Nanobody design against a terminase small subunit

A lone tyrosine sits among leucines, a methionine and many acidic side chains on one helical face of the target, a terminase small subunit from an unclassified Caudoviricetes phage. The structures below are computed, and every effect on binding is a prediction rather than a measurement.

Target sequence: MSIPNLAIRRIRANVTACYLQTQERFEDVINSDQSLKVKRSRLRTLYVQMLTTLSITINVPSLEDLHDMACDLADEIDKELTRVTDELLEEGK

Starting nanobody: QVQLQESGGGLVQPGGSLRLSCAASGSILSDYRMGWYRQPPGKQREWVATISRRGTPIYADSVKGRFAISRDNAKNTVYLQMNDLKPEDTAVYYCNAGLSRDRSWGQGTQVTVSS

Folding the sequences together gives this model.
């Protein structure tokens, strides 16, 4: 087994674990009864985690599937973060 | 509002196969990351598989190599092909568009794997 193959397998395992943890935490935030301010804070943290995943996987052909999954999850988190932020602005009126 | 309808469940012997379908009306599934979840008897609902908008799948370890998620955007439908079924796969299966944003889970479709 070459060193590049082992390194890619380790990166895949770590990115996959990060994706699954983020997916689970995102669902938890959505389903929680926490305040919009707390939800916004948690969503920002999750979004940053996915941006890091994107930076690790971008332009690496053997990680293209994980990059694609991370793009989708990041986009969903961003949309929810926007929705929560907009709702907070309406409450302040 | 996305309305999702799961179908294709049933009673099957161990080692058998089933194909579940998740049909949508009122919305375009191609805009969504889609997922399958299941709830075994007496347990919490657990994630099974996800398929990206571009069609990239990812699976829970317990089903990897046996299950295949796919999408047919022209039919506005997502599928879960389940092969080599085991008793521990017994559950009500649910699909969802995105991650449970609506908190409303439908009736699902029952899969029972038993001799």
């Amino acid at each position: 087994m070459s060193i590049p193959n082992l390194a890619i397998r380790r990166i895949r395992a770590n990115v996959t674990a990060c994706y699954l943890q983020t997916q689970e935490r995102f669902e938890d935030v959505i389903n929680s009864d926490q305040s919009l301010k707390v939800k916004r804070s948690r969503l920002r943290t999750l979004y940053v985690q996915m941006l890091t995943t994107l930076s690790i996987t971008i332009n690496v052909p053997s990680l293209e599937d994980l990059h694609d999954m991370a793009c989708d999850l990041a986009d969903e988190i961003d949309k929810e973060l926007t929705r929560v932020t907009d709702e907070l602005l309406e409450e302040g009126k | 509002q996305v309305q999702l309808q799961e179908s294709g469940g049933g009673l099957v012997q161990p080692g058998g196969s089933l194909r579940l379908s998740c049909a949508a009306s009122g919305s375009i599934l191609s805009d969504y990351r889609m997922g399958w979840y299941r709830q075994p008897p007496g347990k919490q609902r657990e994630w099974v598989a996800t398929i990206s908008r571009r069609g990239t799948p990812i699976y829970a370890d317990s089903v990897k190599g046996r299950f295949a998620i796919s999408r047919d955007n022209a039919k506005n439908t997502v599928y879960l092909q389940m092969n080599d079924l085991k008793p521990e796969d017994t559950a009500v299966y649910y699909c969802n568009a995105g991650l449970s944003r609506d908190r409303s889970w439908g009736q699902g479709t029952q899969v029972t794997v038993s001799s």

Residues are numbered sequentially along each chain, without an antibody numbering scheme. At the start, the binder's CDR2 loop lies against the target's Y19 and its helix from D65 to D75, while CDR1, CDR3 and the framework residue W47 add contacts nearby. Each step mutates the binder and is compared with the incumbent, the best design so far.

1. Is the variant with R33Q and S52L predicted to be a stronger binder? No, far weaker. The binder's R33 in CDR1 normally hydrogen-bonds to the target's Q23 and forms a salt bridge with E76, while S52 in CDR2 hydrogen-bonds to the target's D68. Glutamine lacks the charge and leucine the hydroxyl, so either could be responsible, but the variant has no reliable pose to inspect.

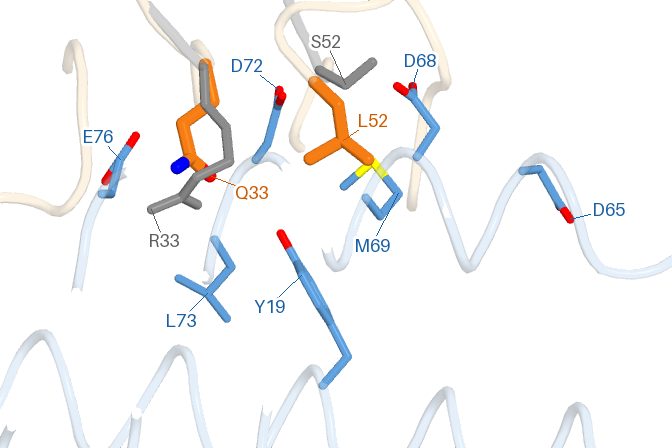
R33Q and S52L overlaid on the earlier pose, with old side chains gray, new ones orange and target residues, including D68 and E76, blue. Here and below, any dashes link polar atoms that lie close in one sampled model; only those that persist from model to model count as bonds in the text.

2. Do I28D, T56S and I58L rate as positive, negative or null for predicted affinity? Strongly positive, and this variant becomes the incumbent. In CDR2, L58 keeps isoleucine's contacts with the target's Y19 and M69 and adds L20, suggesting a better fit to this hydrophobic patch. S56 leaves the target's M69 but keeps its hydrogen bond to D68. Position 28 in CDR1 makes no lasting contact before or after. The individual contributions cannot be separated.

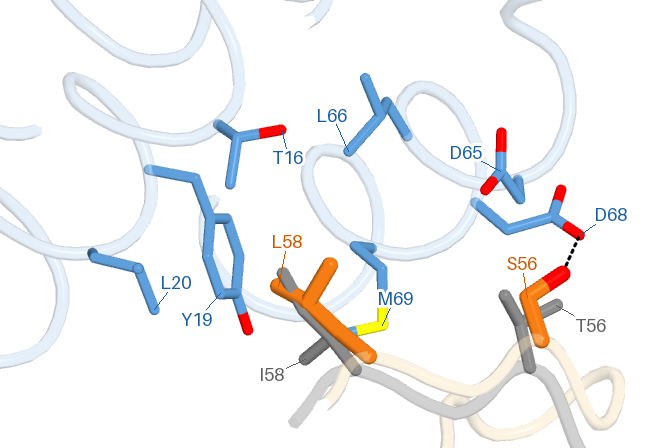
I58L and T56S beside the target's Y19, L20, D65, D68 and M69.

3. What do G98I, L99V and S100D, all in CDR3, do to predicted affinity? They reduce it. I98 gains contact with the target's Q23, but V99 loses leucine's packing against F26 and E27 and its backbone hydrogen bond to E76, now only resting against that glutamate. D100 finds no partner, and its negative charge may be unwelcome near so acidic a surface.

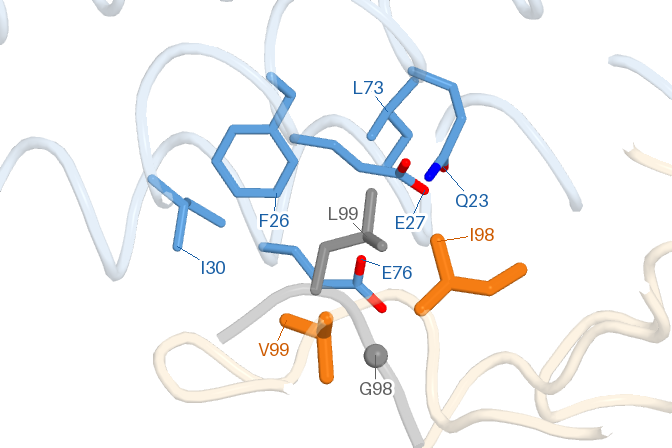
L99V and G98I near the target's Q23, F26, E27 and E76.

4. Should the variant with R53H and S56H bind more strongly? No, it is predicted to bind much more weakly. In CDR2, R53 forms salt bridges with the target's D72 and D75. Histidine, shorter and mostly uncharged, hydrogen-bonds to D72 but makes neither bridge. H56 keeps serine's contacts with the target's D65 and D68, so the lost charge is the likelier cause.

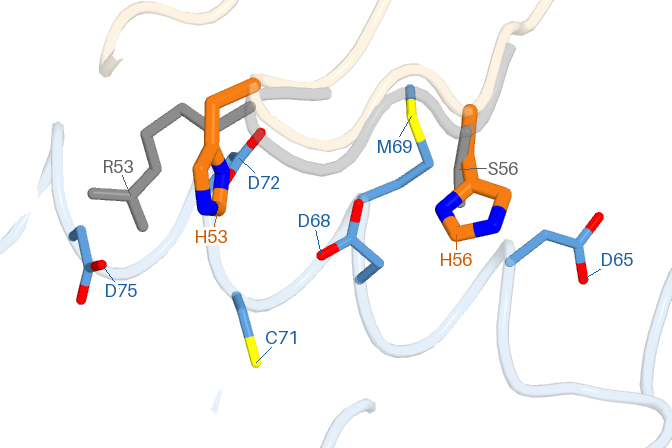
S56H and R53H along the target's D65, D68, D72 and D75.

5. Are S52M and G98N positive, negative or null in the prediction? Strongly negative. The binder's small S52 sits against the target's D68 and M69, where methionine may not fit, and asparagine adds a side chain where G98 only grazes the target's E76. No convincing pose emerges, so crowding remains a guess.

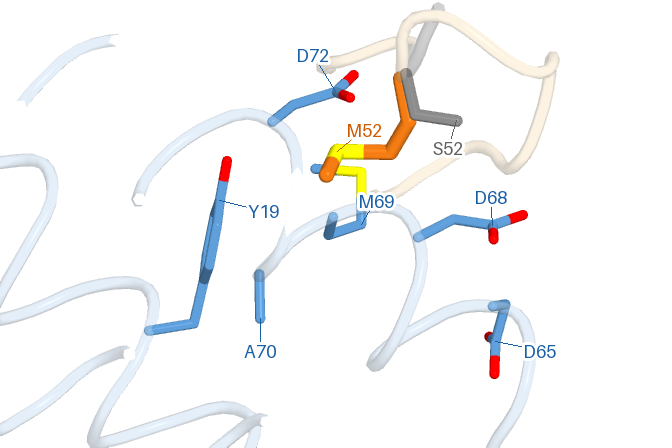
S52M overlaid on the earlier pose, near the target's D68, M69 and D72.

6. What happens to computed affinity with T50I, R53L and R103K? It falls sharply. L53 keeps the backbone hydrogen bond and packing with the target's D72 but cannot form salt bridges with D72 and D75. In CDR2, I50 touches the target's M69 as threonine does, and position 103 in CDR3 has no stable contact either way. Suspicion again falls on the missing charge at 53.

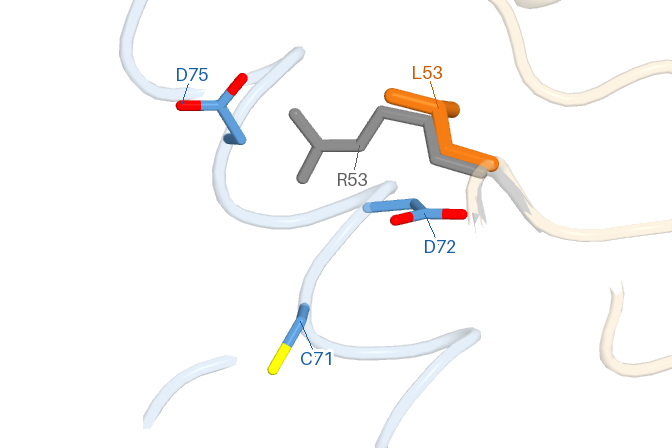
R53L facing the target's C71, D72 and D75.

7. Is a stronger binder predicted with P57T and L99A? Yes, and it takes over as the incumbent. T57 in CDR2 just brushes the target's M69. A99 keeps contact with the target's F26 but gives up E27 and the backbone bond to E76. Meanwhile the binder's T50 and S52 regain hydrogen bonds to the target's Q23 and D68, though the binder's R54 loses its salt bridges. The smaller side chain or the removal of a rigid proline may help the loops settle.

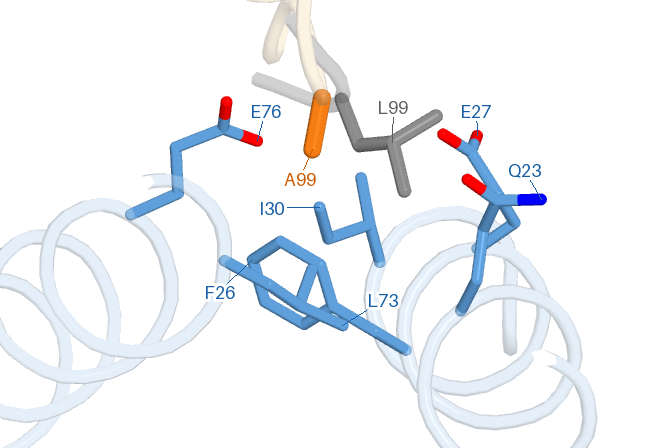
L99A near the target's F26, E27 and E76.

8. How do T50I, G98Y and S100I rate for predicted affinity? Negative. Isoleucine at 50 still packs against the target's M69 but lacks the hydroxyl that bonds to Q23. Y98 gains packing against the target's Q23 and E27, while I100 only skims I30 and N31. The added bulk apparently does not make up for the lost bond, or is itself a burden.

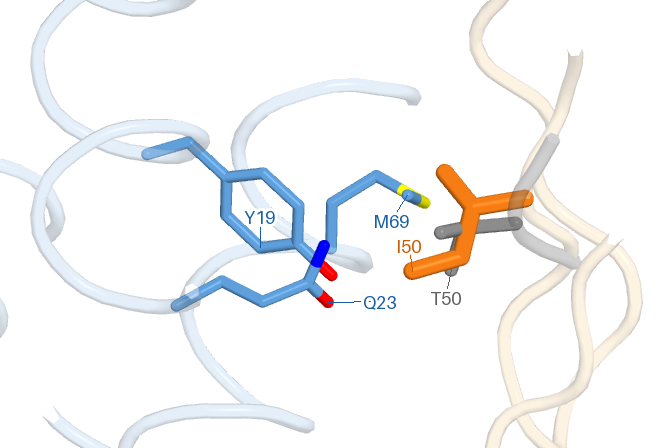
T50I beside the target's Y19, Q23 and M69.

9. What are R33W, R53N and G98Y expected to do to affinity? Reduce it greatly. W33 spreads over the target's M69, D72, L73 and E76 without arginine's salt bridge or its bond to Q23. N53 leaves the target's D72 and D75 for a hydrogen bond to E76, and Y98 bonds to Q23. The binder shifts position, plausibly because two charged anchors are gone.

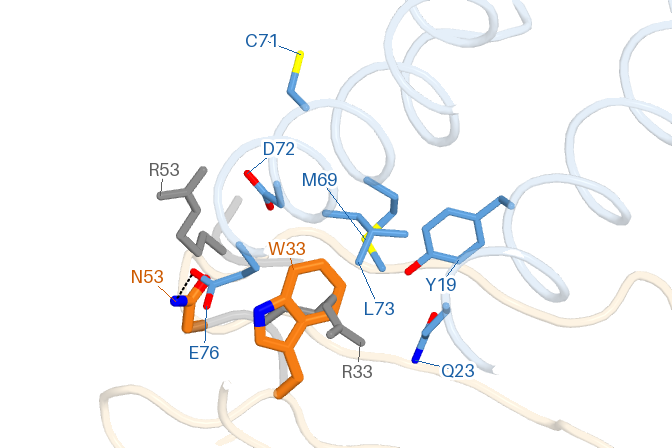
R33W and R53N near the target's Q23, M69, D72, L73 and E76.

10. Is the variant with N96Q, S100A and D102P modelled as a stronger binder? Yes, and it becomes the incumbent. The contacts explain little: Q96 grazes the target's E27 as asparagine does, A100 and P102 have no steady partners, and the binder's A99 gains packing against the target's E76. Proline may stiffen CDR3, and removing an aspartate may ease repulsion from the acidic surface.

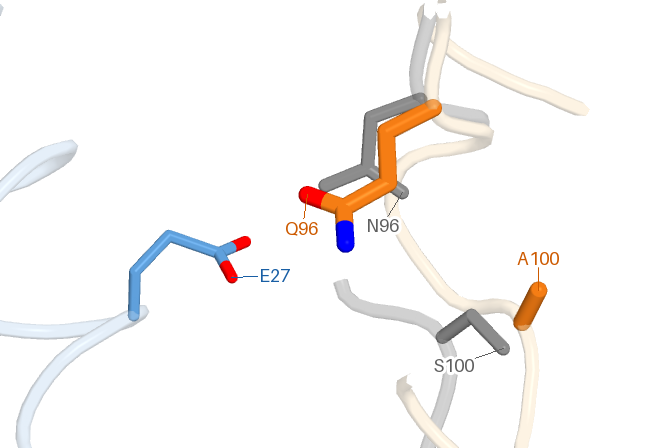
S100A and N96Q with the target's E27.

11. Do R33I and T57V count as positive, negative or null for predicted affinity? Strongly negative. I33 still lies against the target's D72 and E76 but loses the salt bridge to E76 and the hydrogen bond to Q23. The pose moves, and the binder's W47 and T50 also let go of the target's Q23. V57 is only at the edge of contact, which points toward position 33.

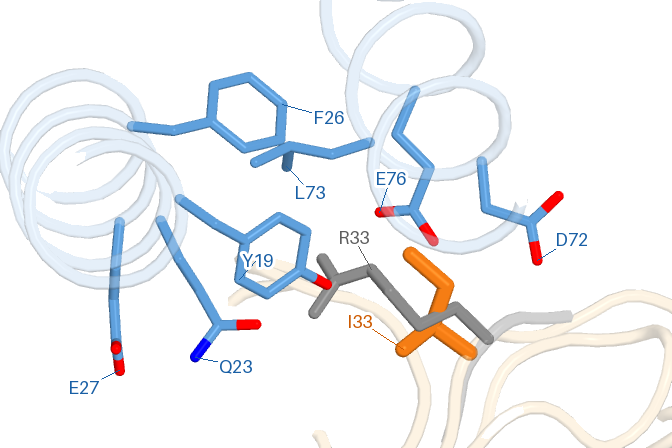
R33I among the target's Q23, D72, L73 and E76.

12. What do R33F and S52R do to modelled affinity? They cut it severely. Phenylalanine cannot reproduce R33's polar bonds to the target's Q23 and E76. Arginine at 52 might suit the target's D68 in charge, but is probably too large for serine's place beside M69. Without a dependable pose, neither explanation can be checked.

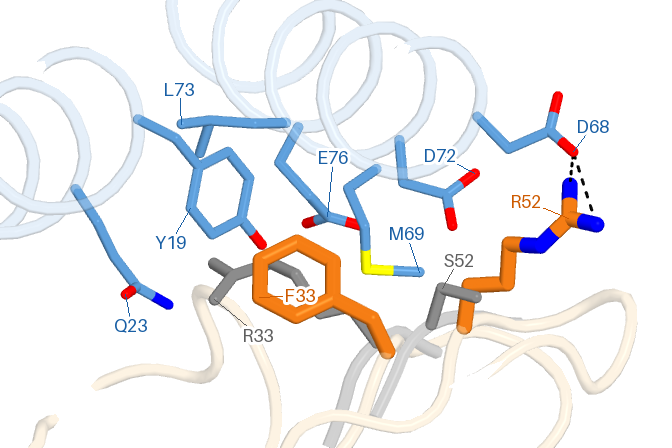
R33F and S52R near the target's Q23, D68, M69 and E76.

13. Is the variant with L58Y and A99H expected to bind more strongly? No, far more weakly. In the incumbent, L58 nestles among the target's T16, Y19, L20 and M69, and A99 rests against E76. Either new ring could overfill its space, though the variant settles into no clear pose that would show this.

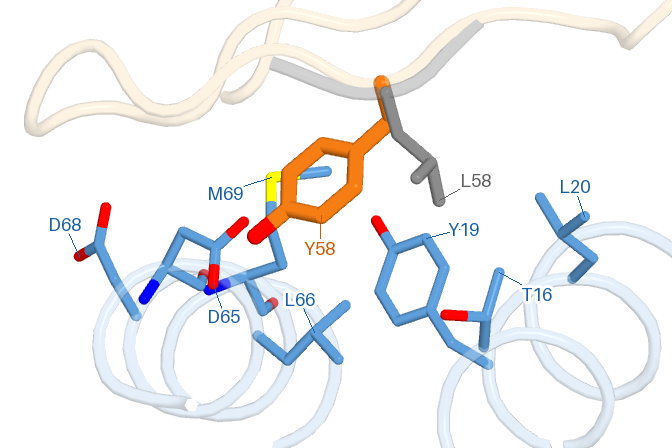
L58Y overlaid on the earlier pose, near the target's T16, Y19, L20 and M69.

14. Are Q96N, A99G and R103S positive, negative or null for computed affinity? Null, most likely, so the incumbent stays. S103 trades arginine's salt bridge with the target's E27 and packing on I30 for a hydrogen bond to N31. G99 only brushes the target's F26 and E76, and N96 loses a faint contact with E27. This part of CDR3 seems tolerant of smaller side chains.

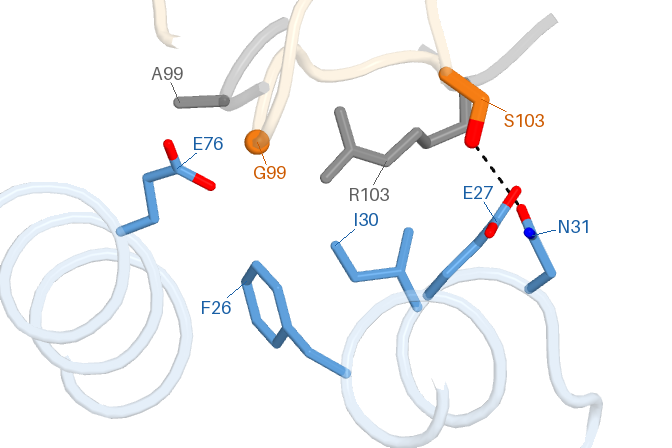
R103S and A99G near the target's F26, E27, I30, N31 and E76.

15. What is the predicted effect of R53H, L58W and R101K on affinity? A steep drop. Histidine removes the arginine that pairs with the target's D72 and D75, and tryptophan may crowd the patch around Y19. Lysine keeps the charge with which R101 in CDR3 meets the target's E80, making it the mildest change. The pose is too uncertain to assign blame.

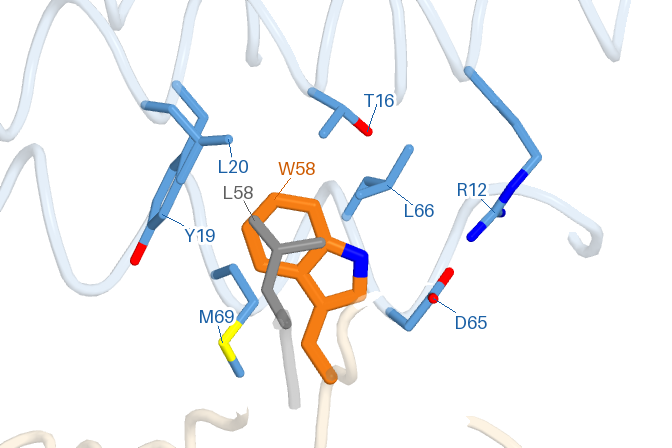
L58W beside the target's T16, Y19, L20 and M69.

16. Do R33I, L58V and R103K make a stronger binder in the prediction? No, a much weaker one. I33 packs against the target's M69 and D72, losing Q23 and E76. The shorter V58 touches the target's L66 and M69 but no longer T16, Y19 or L20, and K103 loses E27 and I30. The pose shifts, consistent with several supports weakening together.

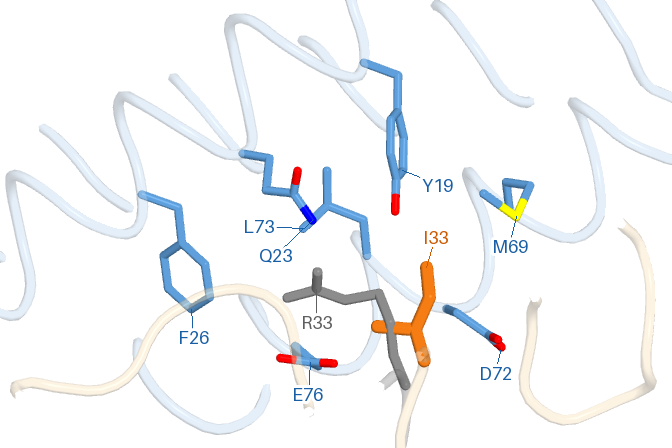
R33I near the target's Q23, M69, D72 and E76.

The best design is the incumbent from step 10, carrying I28D, T56S, P57T, I58L, N96Q, L99A, S100A and D102P. It has a confidently modelled interface and is predicted to bind far better than the start.

Final nanobody: QVQLQESGGGLVQPGGSLRLSCAASGSDLSDYRMGWYRQPPGKQREWVATISRRGSTLYADSVKGRFAISRDNAKNTVYLQMNDLKPEDTAVYYCQAGAARPRSWGQGTQVTVSS

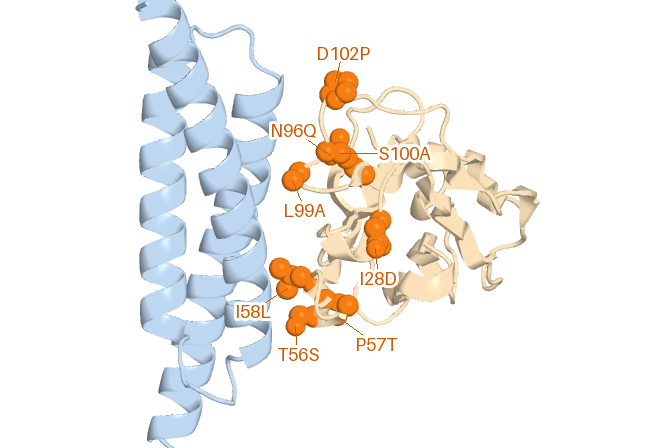
The final complex, with the target pale blue, the binder pale orange and side chains that differ from the start as orange spheres.

No mutation is tested alone here, so the lessons rest on recurring patterns. The predictions favor arginine at binder position 33, reaching the target's Q23 and E76, and at 53, pairing with D72 and D75. Every variant that replaces either fares far worse. They also favor small hydroxyl side chains in CDR2: threonine at 50 for the target's Q23, and serine at 52 and 56 for its D68. Leucine at 58 appears well sized for the target's T16, Y19, L20 and M69, while the binder's unchanged W47 covers the target's L20 and Q23.

In CDR3, the predictions favor glycine at 98 and a small residue at 99. The binder's R101 and R103 meet the target's E80 and E27, although the latter salt bridge seems dispensable. The changes to avoid are neutral replacements at 33 or 53, added bulk at 52 or 98, loss of the hydroxyl at 50, and aromatic rings or a shorter side chain at 58.